User: What is the target, and where does the binder sit on it?

Reply: It is a T20D4.11-like domain-containing protein from Caenorhabditis, possibly just one domain of it. The site spans helices and loops, mixing aromatic side chains with acidic stretches. Structures and binding effects here all come from computational models, not measurements.

User: The target sequence is MRILLKFVFIATLSVTFAEKDCSIADSFQAISCRLRASEFAGTFDKLDETDSEKMSEFRKSCKSIDNCMDEIGHCIQDEQATKGLNAIKSFCSIMNFLSTEMTDCDEQWNQEESECYASWNPFQNDKDLREGNDVEGVCGKFFGRNDCLKQEIVDTCGSRDWEKFKNYFLELNDAVKQCDFYGTI

The starting binder, a nanobody, is QVQLVESGGGLVQAGGSLRLSCAASGFTLSDYFTHWYRQAPGKEREWVAAIFVSEDKTHYADSVKGRFTISRDNAKNTVYLQMNSLKPEDTAVYYCNVRDPRRPFGLFSYWGQGTQVTVSS

The two are predicted to dock like this:
């Protein structure tokens, strides 16, 4: 995905000692984090939810980055690098949620017969759209026209699955700064 | 290199027909969901039609049902939008968009540059 690849590139930036409490050992861990982010980019490019081996490699790369961020994330002073790593973390969380907790919902949700699903496109990468030519129209339909995605998930899978789905996608939205809802969702 | 190129737009009288093409290079369209969107000046971009990996799984916005037909030619790696009985309100820039079904819920997509359709009364 082009938006996530952009954030992966940002995430490979060097960590410095500008932050307090960051040691020379943290510098060695930062080198490892750059390698792990590069590895993640490869598994993301090959991602195929129908291929169990490719999904396994993707999950391993997600965990590898998550562990690295726990160890040295506080030492990263570059705001764009931090945004990139948070976006990766949010995407990994969504993919894990969808491939584990939402599997039953996904199997029961008749997506191929859903006009709402067919028209749903919350993270658009078109430069004109991202520069605000249609941002309010996109953000007003973040969960489909008239929130139709909410109704379909609630009807098929229940309110708990909808709340988790909503919160994961809103977290990714915040990490990539796609829409500003001002707390209205 | 992944690329989508729309063509076939132009000026047409109300009641007329146009066929838009979305030609892909760098990937195989039949592995993806393909959509048409449109955007009129000063309006939100709106979804028009979709064709899924299975060619018989097509969807249309209510405003175009019965008038527009989406189809795919796998040999030419091209998706078409046949637009019949055109109305002035169909005037817009039409965009081709693909979504990868191998990612859960079809997240993330690729866009073409668009082709202008103008329907005069």
């Amino acid at each position: 995905m082009r938006i996530l690849l952009k954030f992966v590139f940002i995430a490979t930036l060097s960590v410095t000692f500008a932050e307090k409490d960051c040691s020379i050992a943290d510098s060695f861990q930062a080198i490892s984090c750059r390698l792990r982010a590069s590895e993640f980019a490869g598994t993301f490019d090959k991602l195929d939810e129908t291929d169990s081996e490719k999904m396994s490699e993707f999950r391993k790369s997600c965990k590898s980055i998550d562990n690295c961020m726990d160890e040295i994330g506080h030492c990263i002073q570059d705001e764009q690098a931090t945004k990139g790593l948070n976006a990766i973390k949010s995407f990994c969380s969504i993919m894990n949620f969808l491939s584990t907790e939402m599997t039953d919902c996904d199997e029961q949700w008749n997506q191929e017969e859903s006009e709402c699903y067919a028209s749903w496109n919350p993270f658009q990468n078109d430069k004109d759209l991202r520069e605000g030519n249609d941002v309010e129209g996109v953000c007003g339909k973040f969960f489909g026209r008239n929130d139709c995605l909410k109704q379909e998930i609630v009807d098929t899978c229940g309110s708990r699955d909808w709340e988790k789905f909503k919160n994961y996608f809103l977290e990714l939205n915040d990490a990539v700064k796609q829409c500003d809802f001002y707390g209205t969702i | 290199q992944v690329q989508l190129v729309e063509s076939g737009g132009g000026l047409v009288q109300a009641g007329g027909s146009l066929r838009l093409s979305c030609a892909a290079s760098g990937f195989t369209l039949s592995d993806y969901f393909t959509h048409w969107y449109r955007q009129a000046p000063g309006k939100e971009r709106e979804w028009v039609a979709a064709i899924f990996v299975s060619e018989d799984k097509t969807h249309y916005a209510d405003s175009v049902k019965g008038r527009f037909t989406i189809s795919r030619d796998n040999a030419k790696n091209t998706v078409y939008l046949q637009m019949n009985s055109l109305k002035p309100e169909d005037t817009a820039v039409y965009y081709c968009n693909v979504r990868d079904p191998r990612r859960p819920f079809g997240l993330f997509s690729y866009w073409g540059q668009g082709t202008q359709v103008t329907v005069s009364s």

Numbering runs sequentially along each chain, not by an antibody scheme. Each step is compared with the reference, the best design so far. How does binding shift, if at all, with F33I in CDR1?

Reply: It isn't predicted to shift appreciably, so the starting design remains the reference. Binder F33 rests against target Y117, whereas isoleucine only grazes it. That ring contact appears dispensable.

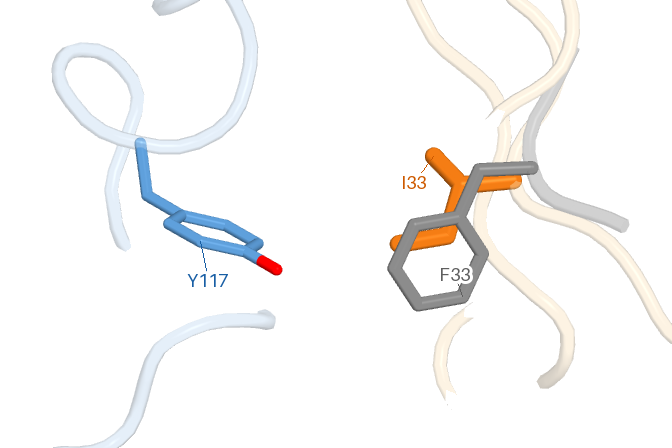
F33I beside target Y117, with the old side chain gray, the new one orange and target residues blue. Each close-up shows one of several predicted models, with close polar atoms joined by dashes; some don't hold up in repeat predictions, and the text doesn't count them.

User: Would N97G, F108P and Y110F, all in CDR3, likely compromise the hold on the target?

Reply: Unlikely; the predicted hold stays about the same, and the reference stands. Glycine gives up a faint contact with target N121. Proline keeps the phenylalanine's contact with target F91 and adds M1 and F44, while binder F110 also reaches M1. Elsewhere, backbone hydrogen bonds appear, but binder R45 loses its salt bridge to target D126. Gains and losses may cancel.

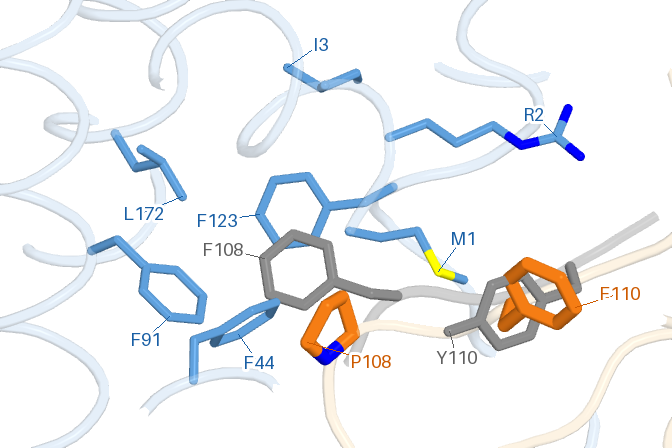
F108P and Y110F near target M1, F44 and F91.

User: Characterise the binding outcome of R99Q, R103Y and L107I in CDR3.

Reply: Greatly impaired binding is predicted, so none is kept. In the reference, binder R99 hydrogen-bonds to the backbone of target Y117 and W120, R103 does so with target F44, and L107 lies against target F169. Arginine's long reach to backbone carbonyls may be hard to replace, but the variant has no reliable pose to show what matters.

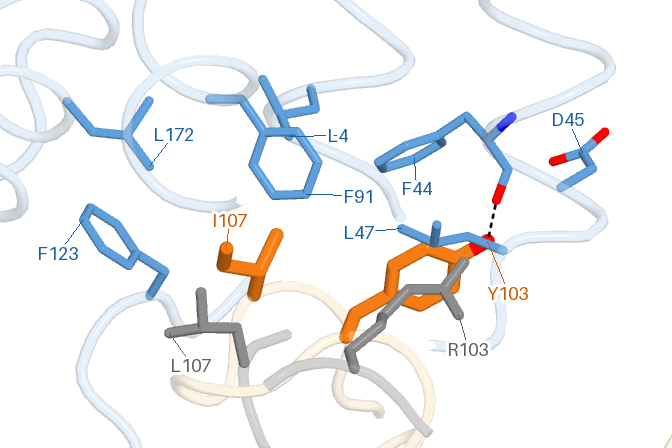
R103Y and L107I near target F44, D45 and F91.

User: What verdict would you give G106S, L107M and F108K, also in CDR3?

Reply: Unfavourable; predicted binding falls sharply, and the reference is unchanged. Binder G106 skims target Y117, while L107 and F108 cover target F169 and F91. Serine could restrict the loop, and lysine brings charge to a nonpolar patch, but without a dependable pose these are guesses.

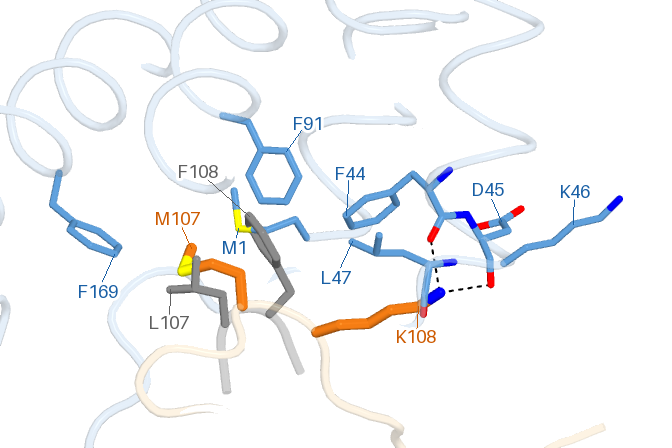
L107M and F108K near target M1, F91 and F169.

User: Should the CDR3 combination R99F, P101K and F108L be avoided?

Reply: Yes, predicted binding drops steeply, so it is discarded. Phenylalanine cannot make binder R99's side-chain hydrogen bonds. Lysine replaces a loop-stiffening proline near target E49, and leucine replaces the ring against target F91. The model cannot place this variant with confidence, so their shares are unknown.

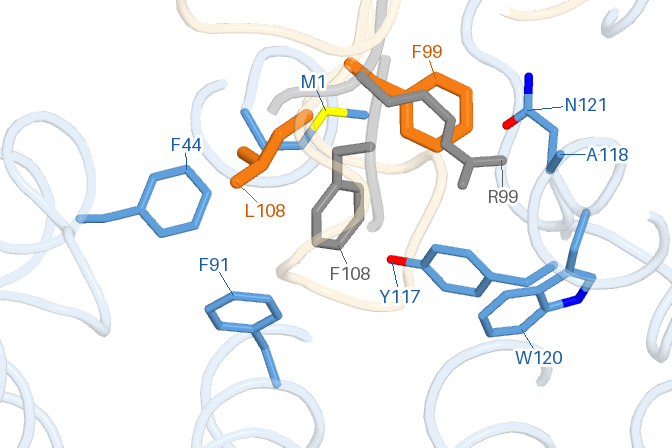
F108L and R99F laid onto the earlier design's pose, near target F91, Y117 and W120.

User: How does binding shift with R99M, R103Q and F108Q in CDR3?

Reply: It shifts far downward in the prediction, and the reference stays. Both binder arginines that bond to the target backbone go, along with the ring on target F91. Methionine offers length without hydrogen-bond donors, and glutamine is shorter than arginine and uncharged. No trustworthy pose emerges to test those explanations.

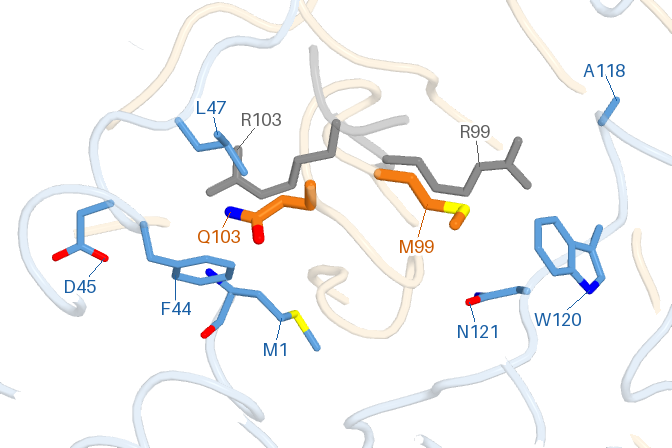
R99M and R103Q laid onto the earlier design's pose, near target F44 and W120.

User: Would F52M in CDR2 likely weaken the hold?

Reply: Unlikely; the hold is predicted to tighten, and this becomes the reference. Methionine keeps the contacts with target E112 and A118 but leaves Y117, and the pose shifts. Binder F33 now meets target E112, S54 forms a backbone hydrogen bond with it, and binder W47 bonds to the target A118 backbone. Binder E44 and R45 lose their salt bridges, and R103 its bond to target F44. The flexible side chain may let the whole binder settle better.

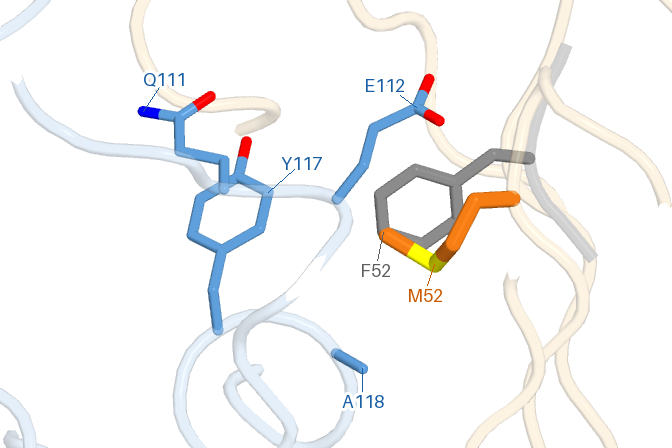
F52M near target E112, Y117 and A118.

User: Characterise the outcome of R99S, L107R and F108H in CDR3.

Reply: Severely impaired binding, as predicted, so the F52M design remains the reference. The pose moves, and serine makes none of binder R99's bonds to the backbone of target Y117, A118 and W120. Leucine's packing against target W120 and F169 gives way to glancing arginine contacts. Histidine leaves the target M1, F44 and F91 patch. Any of these losses could contribute.

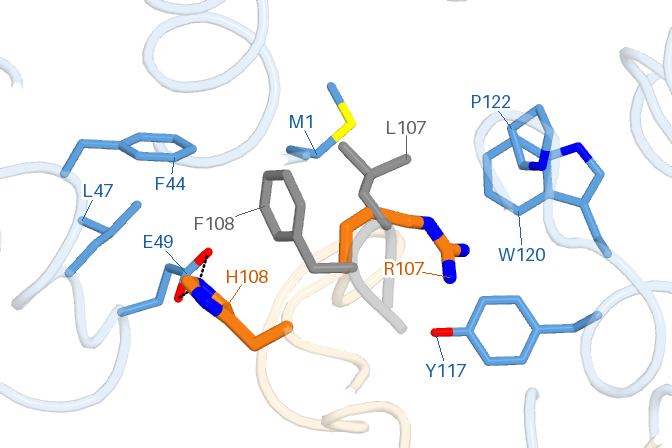
L107R and F108H near target M1, F44 and W120.

User: What is your verdict on R99M, R103M and S109I in CDR3?

Reply: Unfavourable; computed binding goes far down, and nothing carries forward. In the reference, binder R103 only brushes target L47 and E49, and binder S109 only brushes target N121. That makes R99's lost backbone bonds the leading suspect, although the variant's pose is too uncertain to confirm it.

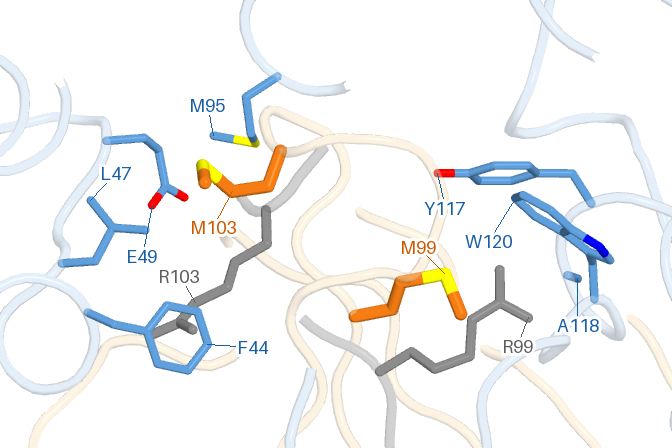
R103M and R99M near target L47, Y117 and W120.

User: Should R102L, F105Y and F108I in CDR3 be avoided?

Reply: Together, yes; predicted binding drops heavily, and the reference holds. Binder position 102 has little contact with target E49 either way. Tyrosine occupies F105's pocket among target L98, M102, W109 and F165, but loses the backbone hydrogen bond to Y117 and brings a hydroxyl into nonpolar surroundings. Isoleucine keeps target F91 and trades M1 and F44 for R2. Binder H35 and W47 also lose contacts with target A118, suggesting poorer seating overall.

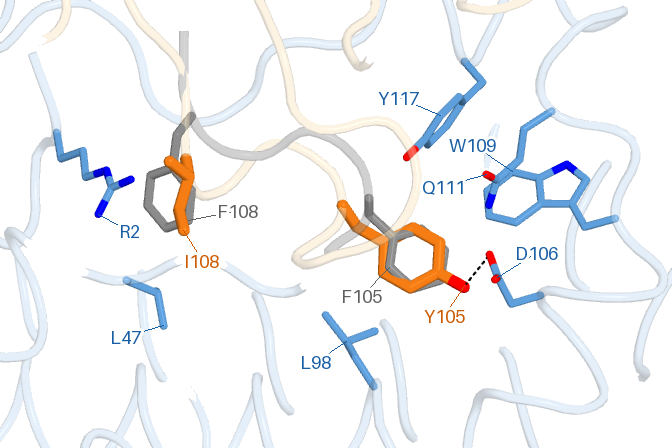
F105Y and F108I near target R2, L98, W109 and Y117.

User: How does binding shift with F33N in CDR1, V53T in CDR2 and P104Q in CDR3?

Reply: It shifts upward in the prediction, and all three enter the reference. Asparagine retains only light contact with target E112 and Y117, and threonine, like valine, hardly reaches E112. Position 104 moves from target L98 to E49, a plausible neighbour for polar glutamine, while binder L107 gains target F123. These contacts don't clearly explain the gain or single out one replacement.

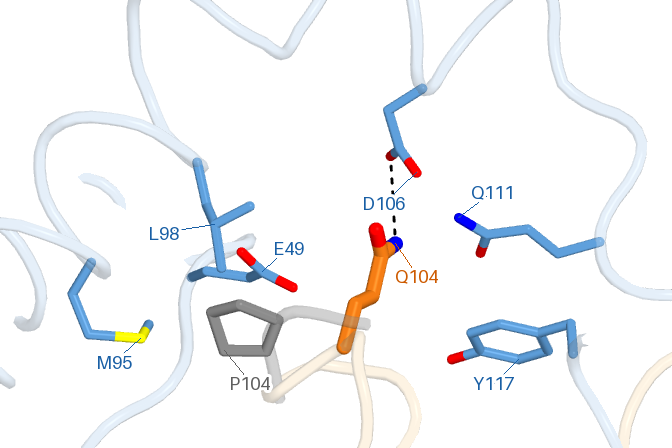
P104Q near target E49, M95 and L98.

User: Would S54I in CDR2 likely compromise the hold?

Reply: Yes, the predicted hold weakens, so serine stays. Isoleucine preserves the backbone hydrogen bond with target E112 and adds packing against it, so lost contacts don't explain the result. Perhaps a bulky nonpolar group shields the glutamate from water.

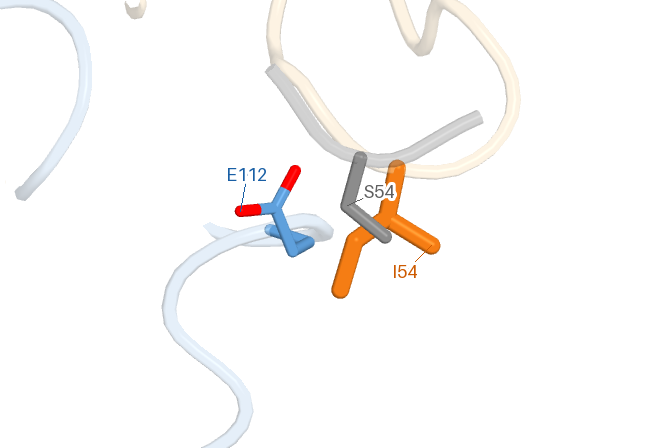
S54I beside target E112.

User: Characterise the outcome of A50P in CDR2 with F105L and F108Y in CDR3.

Reply: Strongly impaired binding is expected, leaving the reference as it is. Proline could distort the binder strand near target A118. Leucine may underfill F105's pocket of target L98, W109, W120 and F165, and tyrosine adds a hydroxyl by target F44, L47 and F91. No credible pose separates these possibilities.

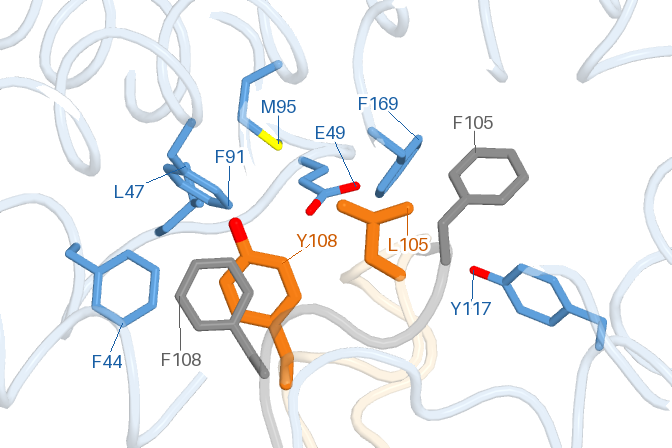
F105L and F108Y near target F44, F91 and Y117.

User: What verdict would you give M52F in CDR2 with Q104A and F108D in CDR3?

Reply: Favourable; predicted binding goes up, making this the reference. Restored F52 touches target E112, Y117 and A118, as methionine does in the preceding reference. Alanine nestles against target M1 and F91 and forms a backbone hydrogen bond with E49. Aspartate exchanges the nonpolar patch for a salt bridge with target R2. Binder R102 and F105 gain backbone bonds to target E49 and Y117, respectively. CDR3 seems better seated, but no replacement earns the credit alone.

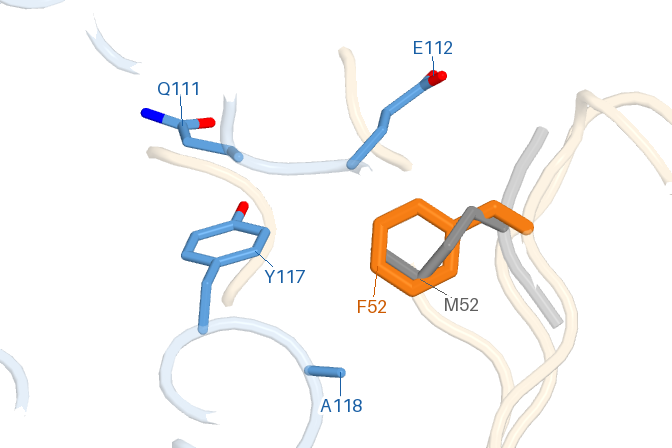
M52F near target E112, Y117 and A118.

User: Should F105L, L107W and D108Q in CDR3 be avoided?

Reply: As a set, yes; predicted binding falls a long way, so none is retained. Leucine at 105 keeps target W120 and gains F169, but loses L98, W109, Y117, F165 and the backbone bonds. Tryptophan loses L107's contacts with target W120, P122 and F169, perhaps through bulk. Neutral glutamine cannot preserve the salt bridge to target R2.

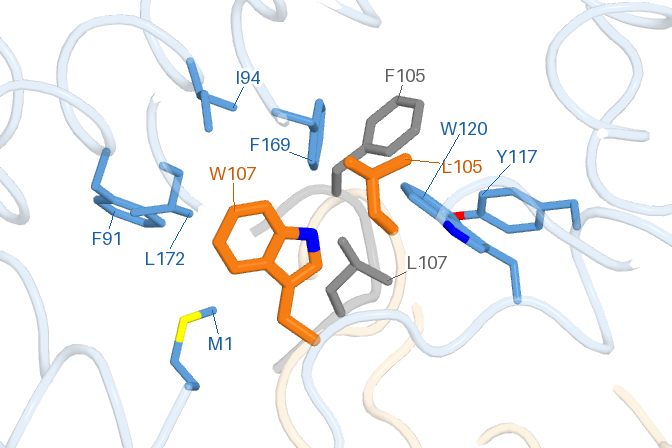
F105L and L107W near target M1, W120 and F169.

User: How does binding shift with K57Y in CDR2 plus F105L and Y110E in CDR3?

Reply: It is predicted to shift sharply downward, and the reference stays. The step removes binder K57's salt bridge to target E113, F105's pocket-filling ring and the tyrosine that hydrogen-bonds to target R2. Glutamate might pair with R2, but no reliable pose supports that.

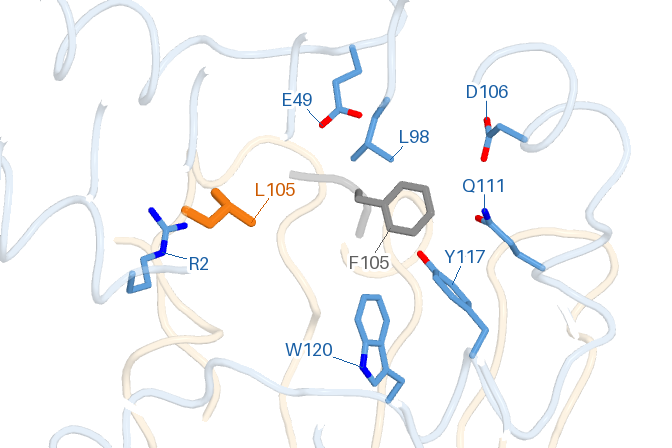
F105L laid onto the earlier design's pose, near target L98, Y117 and W120.

User: Which design is best overall?

Reply: The one carrying F33N, V53T, P104A and F108D, with F52 restored. It is predicted to bind far better than the start, with a confidently modelled interface.

Its sequence is QVQLVESGGGLVQAGGSLRLSCAASGFTLSDYNTHWYRQAPGKEREWVAAIFTSEDKTHYADSVKGRFTISRDNAKNTVYLQMNSLKPEDTAVYYCNVRDPRRAFGLDSYWGQGTQVTVSS

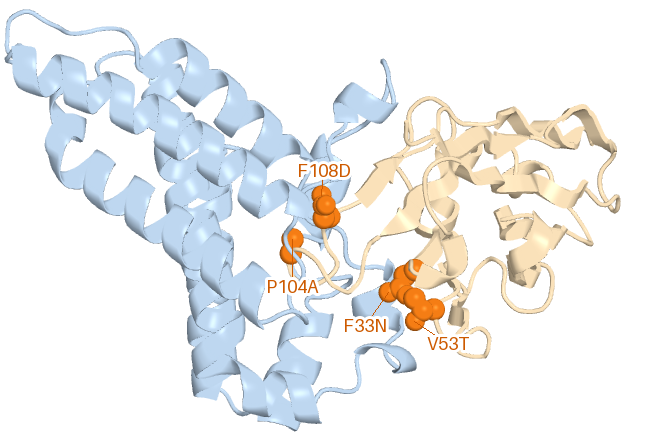
The whole final complex, with the target pale blue, the binder pale orange and side chains that differ from the start as orange spheres.

User: What does this target want from a binder?

Reply: The predictions favour a CDR3 with phenylalanine at 105 among target L98, W109, Y117, W120 and F165, leucine at 107 against W120 and F169, and arginine at 99 reaching the W120 backbone. Every step replacing one of these fares far worse, though always alongside other replacements.

Around that core, the best model has small A104 beside target M1 and F91, D108 and Y110 engaging target R2, and R102 and R103 gripping the target stretch from F44 to E49. Position 108 needn't be aromatic.

Outside CDR3, binder H35, W47, F52 and H59 surround target A118, while K57 and K65 pair with target E113 and E115. Position 52 accommodates phenylalanine or methionine, depending on context, and 33 needs no ring. The predictions argue against isoleucine in place of small, polar S54 and, less conclusively, against disturbing R99, F105 or L107.